Reshaping a nanobody against an Alcanivorax lipoprotein

The starting design is a 125-residue nanobody that sits against a largely helical, oily surface of a DUF6694 family lipoprotein from Alcanivorax. Its three binding loops, CDR1, CDR2 and CDR3, all take part. Every structure and binding effect here is a prediction from computer-built interfaces, not a measurement.

The target sequence, possibly one domain of the protein: MKGCVRLLFMMVALWLAGCAGPRIDGTSEESLLQTIDQVRASLPEDLHSQFNEALMLVAFSQIGQEYVAATSPEELAAAAEQVRSGLDSLSANQILRQARAIRAREQKMKSRESHRETP

The starting nanobody: QVQLVESGGGSVQAGGSLRLSCAASGRTDDIWAMAWFRQAPGKERENVAVILTIGGGTYYAESVKGRFTISRDNAKNTVYLQMNSLKPEDTAVYYCAAARGFSSKLFSPEGYDYWGQGTQVTVSS

Residues are numbered sequentially along each chain, without an antibody numbering scheme. The nanobody's Trp32, Leu52, Ile54 and Phe102 gather around the target's Phe60, while its Tyr59, Leu106 and Phe107 cover the target's Leu76. At the edges, its Asp29 and Ser104 make hydrogen bonds. Each step edits the nanobody, starting from the best design so far, and is judged against that design.

The first step changes tryptophan 32 to tyrosine, glycine 57 to serine and tyrosine 59 to leucine. Trp32 lies against the target's Leu55, Met56, Ala59 and Phe60, Gly57 grazes its Val68, and Tyr59 rests on its Ala69, Ala70 and Leu76. The modelled interaction gets much weaker, and the edits are dropped. The nanobody shifts, with Ser57 bonding to the target's backbone at Tyr67 and Val68, and Leu59 moving toward its Pro73. Tyr32 holds only the target's Met56. Lost packing may matter, but no single edit can be blamed.

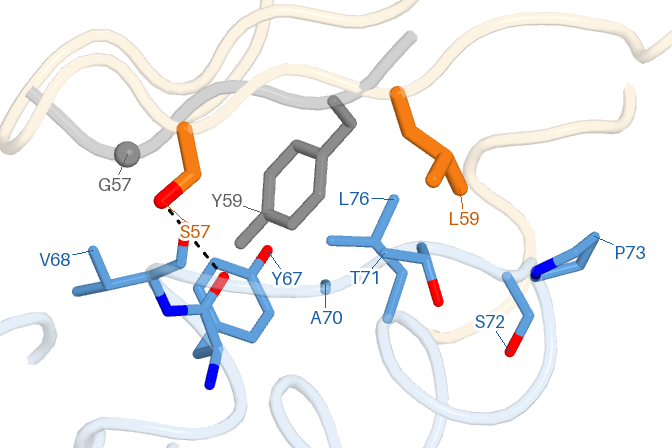
Tyrosine 59 to leucine and glycine 57 to serine near the target's Tyr67, Val68, Pro73 and Leu76, with old side chains gray, new ones orange and target residues blue. In every panel, a dashed line is a polar contact in that particular model; the description keeps to bonds found in a majority of the models.

Next comes isoleucine 54 to arginine, in CDR2, where Ile54 touches the target's Met56, Leu57 and Phe60. This is predicted to be harmless, but with no gain it is not kept. Arg54 still reaches the target's Met56 and Phe60, probably because its long carbon stem can stand in for an oily side chain.

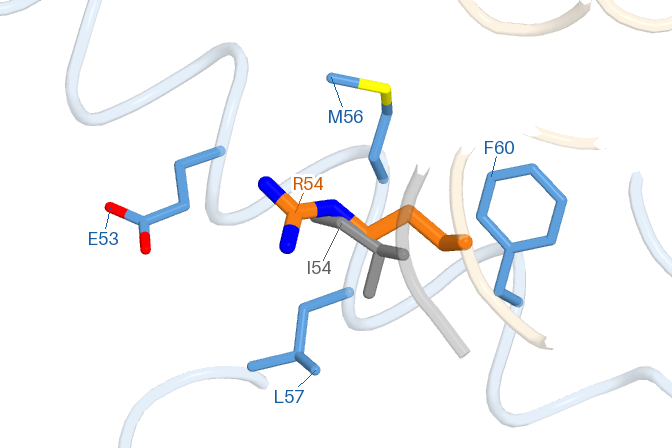
Isoleucine 54 to arginine beside the target's Glu53, Met56, Leu57 and Phe60.

The third step pairs aspartate 29 to serine with serine 104 to glycine. Asp29 hydrogen-bonds to the target's Ser49. Ser104 bonds to the target's Glu29 through both backbone and side chain, and touches its Ala77. The pair is computed to be strongly unfavorable and is discarded. Ser29 finds the target's Asn52, but Gly104 loses the bonds to its Glu29. That lost anchor and glycine's flexibility are plausible causes, though the edits are not separated.

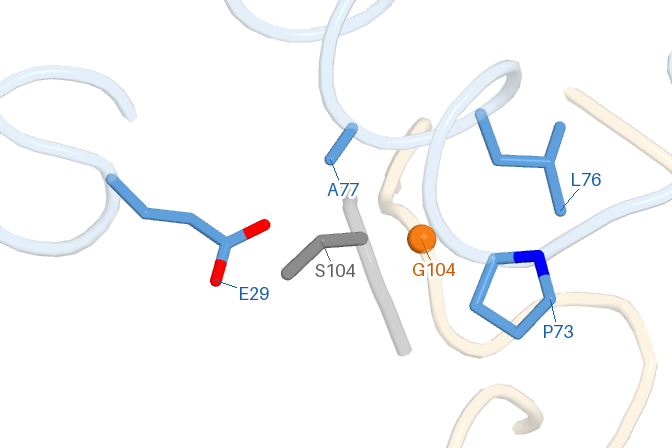
Serine 104 to glycine near the target's Glu29, Pro73, Leu76 and Ala77.

Tyrosine 59 to leucine is now tried alone, removing the ring that lies on the target's Ala69, Ala70 and Leu76. The modelled interaction stays about level, and the starting design stands. Leu59 keeps only the target's Ala70, which suggests that the ring's wider reach contributes little.

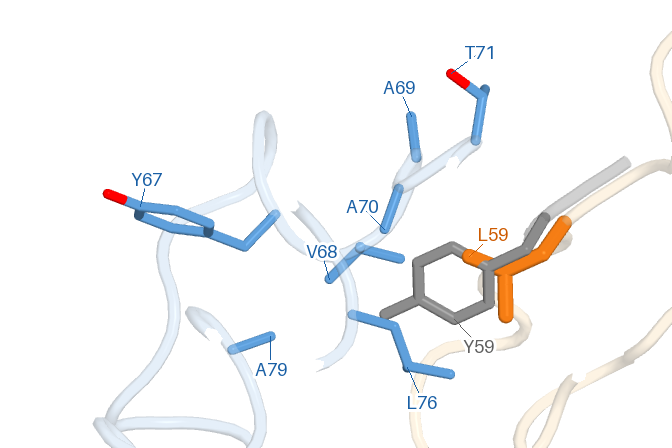
Tyrosine 59 to leucine near the target's Ala69, Ala70 and Leu76.

Step five combines aspartate 29 to valine with phenylalanine 102 to isoleucine. Asp29 has its bond to the target's Ser49, while Phe102, in CDR3, nestles among the target's Phe60, Ile63, Leu76, Ala79, Ala80 and Val83. The combination is predicted to be very harmful and is dropped. No reliable binding arrangement emerges, so there are no new contacts to read. A shorter, branched side chain may fill the ring's space poorly, but valine's inability to replace the aspartate's hydrogen bond could also count.

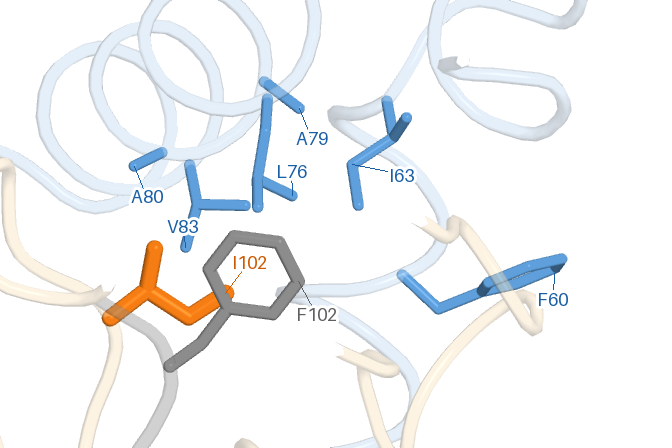
Phenylalanine 102 to isoleucine, with the target's Phe60, Ile63, Leu76, Ala79, Ala80 and Val83.

Isoleucine 54 to glutamate comes next, together with tyrosine 59 to isoleucine. The old residues cover the target's Met56, Leu57 and Phe60, and its Ala69, Ala70 and Leu76, respectively. In silico the result is about even, and neither edit is kept. Glu54 lies on the target's Met56 and Phe60, while Ile59 hardly makes contact. Position 54 has now accepted both charges, so its charged tip may point toward water.

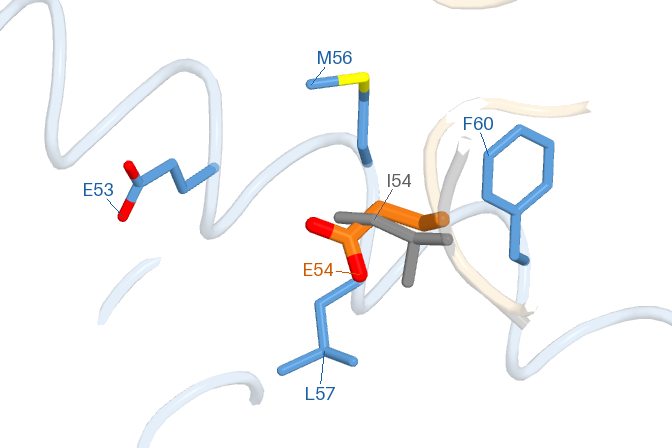
Isoleucine 54 to glutamate beside the target's Glu53, Met56, Leu57 and Phe60.

Step seven joins isoleucine 54 to arginine and tyrosine 59 to leucine with phenylalanine 107 to aspartate. The first two positions have the contacts just described, and Phe107 covers the target's Ser72, Pro73 and Leu76. This design outperforms the start in silico and becomes the best design so far, carrying all three edits forward.

The nanobody settles differently. Asp107 only brushes the target's Pro73, Leu59 takes over the patch Phe107 occupied, and Arg54 stays on the target's Met56 and Phe60. The nanobody's Trp32 leaves the target's Leu55 and Met56, and its Asp29 now bonds to the target's Asn52. Removing the ring at 107 may make room for Leu59. The other two edits were each neutral alone, but Asp107 is not tested by itself, so the credit belongs to the combination.

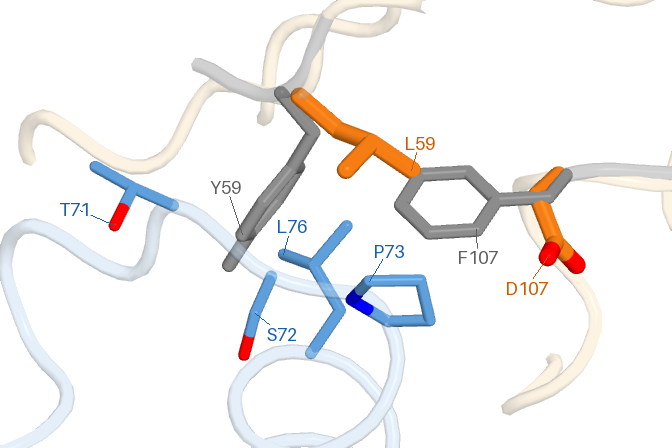
Tyrosine 59 to leucine and phenylalanine 107 to aspartate near the target's Thr71, Ser72, Pro73 and Leu76, with the old binder laid onto the new pose.

Tryptophan 32 to tyrosine is then made alone. In the shifted arrangement, this CDR1 residue touches the target's Phe60, Ile63, Ala80 and Val83. The modelled interaction gets stronger, and the edit is kept. Tyr32 rests on the target's Phe60, and the nanobody's Asp30 gains contact with the target's Met56. The smaller ring may let the loop sit more comfortably. This edit was also part of the first step's losing set, so its value may depend on the surrounding residues and the pose.

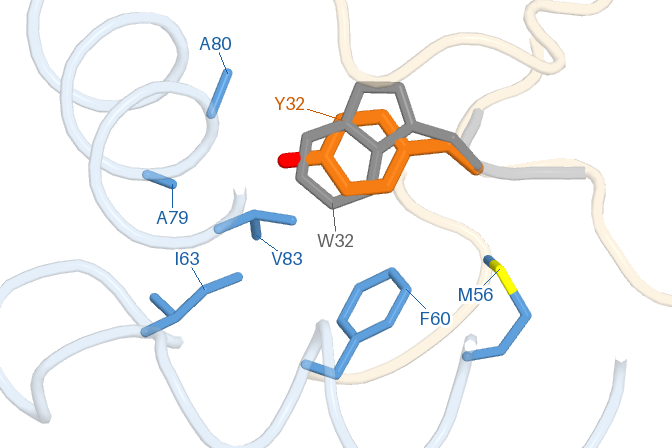
Tryptophan 32 to tyrosine near the target's Met56, Phe60, Ile63, Ala80 and Val83.

Step nine changes alanine 99 to threonine and glycine 111 to serine, both in CDR3 and neither in steady contact with the target. The pair is predicted to be helpful and joins the best design so far. The new residues make no steady contact either, so contacts do not explain the gain. They may help the loop hold its shape.

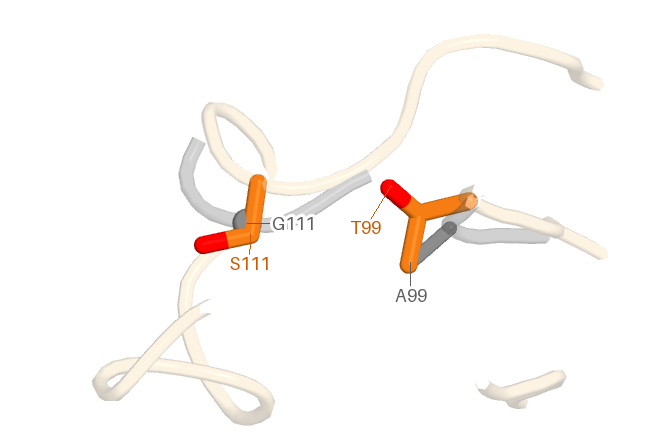
Alanine 99 to threonine and glycine 111 to serine, with no target residue near enough to draw.

Leucine 52 to methionine alters a CDR2 side chain that spans the target's Phe60 and Leu76. The edit is computed to be neutral and is left behind. Met52 touches the same residues, so either oily side chain seems able to fill this space.

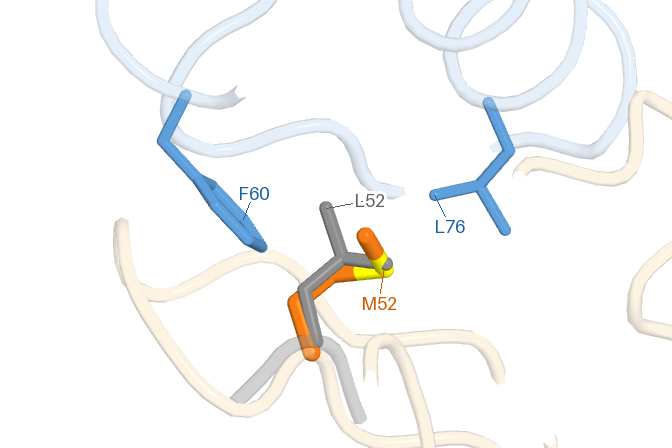
Leucine 52 to methionine, with the target's Phe60 and Leu76.

The following step makes three edits: arginine 27 to glutamine, aspartate 29 to serine and serine 104 to methionine. Arg27 sits near the target's Arg40, a like charge, Asp29 bonds to its Asn52, and Ser104 bonds to its Glu29. The design underperforms in silico and is set aside. Gln27 and Ser29 only skim the target. Met104 keeps the backbone bond to the target's Glu29 and the contact with its Ala77, but has no hydroxyl for the side-chain bond. The lost hydrogen bonds may outweigh any relief from charge repulsion.

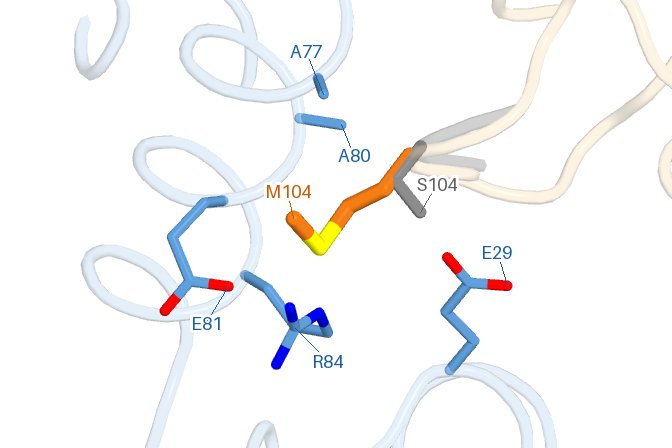
Serine 104 to methionine near the target's Glu29, Ala77, Glu81 and Arg84.

Arginine 54 to asparagine shortens the side chain lying on the target's Met56 and Phe60. The modelled interaction is essentially unchanged, and Arg54 stays. Asn54 touches only the target's Phe60, another sign that this position demands neither length nor charge.

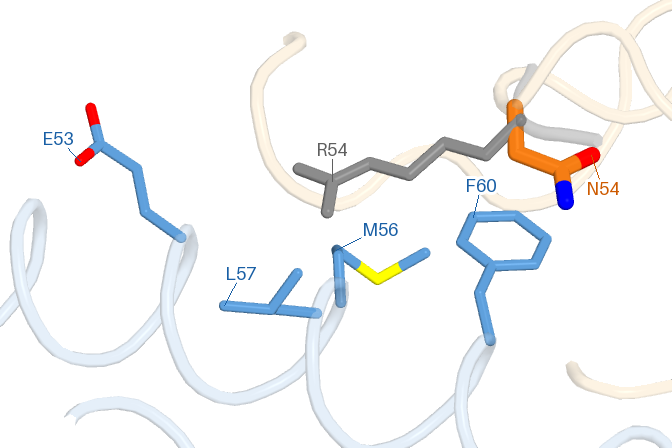
Arginine 54 to asparagine beside the target's Glu53, Met56, Leu57 and Phe60.

In CDR1, isoleucine 31 to leucine replaces a residue that just grazes the target's Met56. The swap is predicted to be harmless and is not adopted. Leu31 is equally peripheral, which probably explains why its shape matters so little.

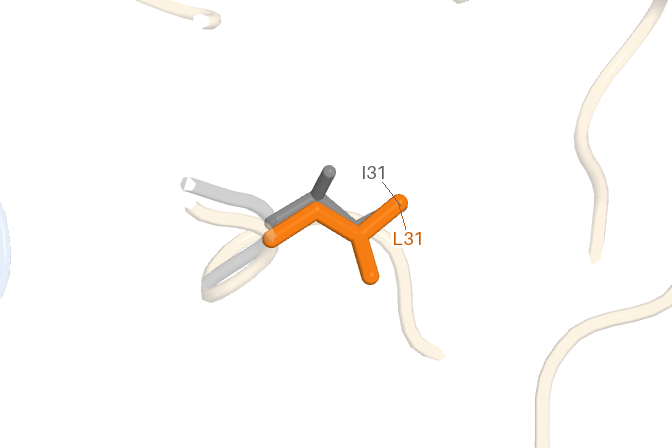
Isoleucine 31 to leucine, with no target residue within drawing range.

Glycine 56 to tyrosine puts a ring on a CDR2 residue whose backbone hydrogen-bonds to that of the target's Val68. The design comes out level in silico, so Gly56 remains. Tyr56 preserves the bond and adds packing on the target's Val68 and Ala69. These extra contacts may be too exposed to add much.

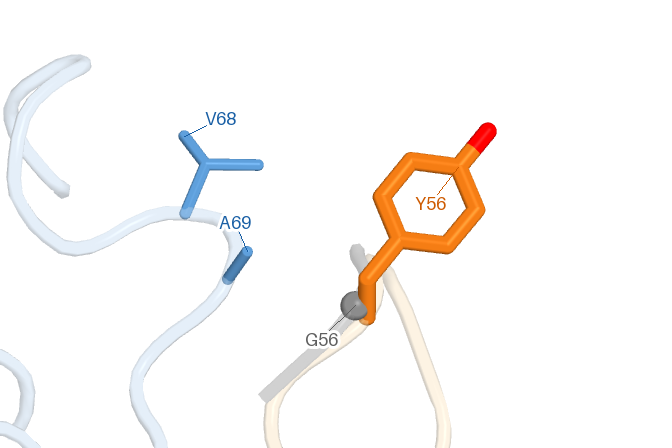
Glycine 56 to tyrosine beside the target's Val68 and Ala69.

Tyrosine 32 to serine removes a ring that now rests on the target's Met56 and Phe60. The edit is computed to be highly unfavorable, and Tyr32 stays. Ser32 scarcely reaches either residue. The nanobody's Phe102 gains contact with the target's Phe60 while losing its Ile36 and Leu87. The ring at 32 therefore seems both to cover the oily surface and to help hold Phe102 in place.

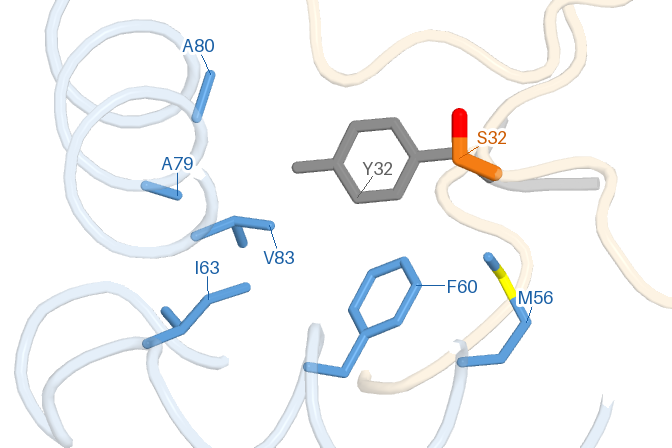
Tyrosine 32 to serine near the target's Met56, Phe60, Ile63 and Val83.

Another step combines tyrosine 32 to valine, arginine 54 to methionine and glycine 56 to leucine. Tyr32 and Arg54 both touch the target's Met56 and Phe60, and Gly56 bonds to its Val68 backbone. The modelled interaction gets far weaker, and all three edits are dropped. Met54 and Leu56 preserve their predecessors' contacts, but Val32 reaches only the target's Met56, and the nanobody's Phe102 loses the target's Met56 and Leu87. Since positions 54 and 56 tolerated other edits, the missing ring is the likeliest cause, though it is not isolated here.

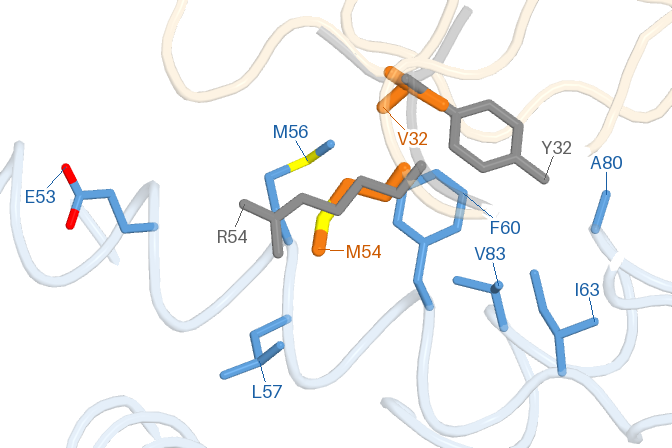
Tyrosine 32 to valine and arginine 54 to methionine near the target's Met56, Phe60, Ile63 and Val83.

Threonine 58 to isoleucine is paired with serine 103 to asparagine. Thr58 shares a backbone hydrogen bond with the target's Ala70, and Ser103 lightly touches its Glu29 and Ala80. The pair is computed to be neutral and is not kept. The contacts are unchanged, as one might expect when one residue works through its backbone and the other hardly reaches the target.

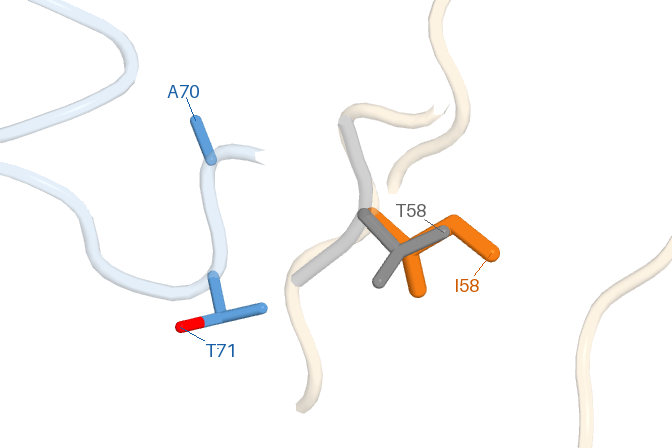
Threonine 58 to isoleucine beside the target's Ala70 and Thr71.

The overall best is the design from step nine, carrying Tyr32, Arg54, Leu59, Thr99, Asp107 and Ser111. It far outperforms the start in silico, and its interface is predicted with confidence.

Its sequence is: QVQLVESGGGSVQAGGSLRLSCAASGRTDDIYAMAWFRQAPGKERENVAVILTRGGGTLYAESVKGRFTISRDNAKNTVYLQMNSLKPEDTAVYYCAATRGFSSKLDSPESYDYWGQGTQVTVSS

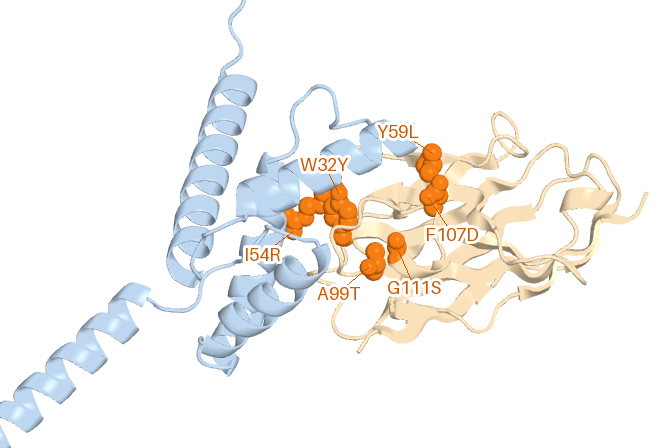
The whole final complex, with the target pale blue, the nanobody pale orange and side chains that differ from the start as orange spheres.

The predictions favor an aromatic center on the nanobody. Tyr32 covers the target's Met56 and Phe60, while Phe102 sits among its Leu32, Ile36, Met56, Ala59, Val83 and Leu87. Around these, they favor leucine or methionine at nanobody position 52, and Leu59 on the target's Ser72, Pro73 and Leu76, paired with Asp107. Thr99 and Ser111 are favored together despite making no steady contact.

Polar contacts frame that center. The backbone of nanobody residues 56 to 58 pairs with the target's Val68 and Ala70, with some freedom of side chain at 56 and 58. The nanobody's Asp29 bonds to the target's Asn52, its Asp30 forms a salt bridge with the target's Arg40, and its Ser104 bonds to the target's Glu29. Nanobody position 54 is forgiving, and 31 and 103 accept modest swaps. The clearest thing to avoid is a small side chain at 32. The predictions also counsel against replacing Asp29, Phe102 or Ser104, although those were only changed alongside other edits.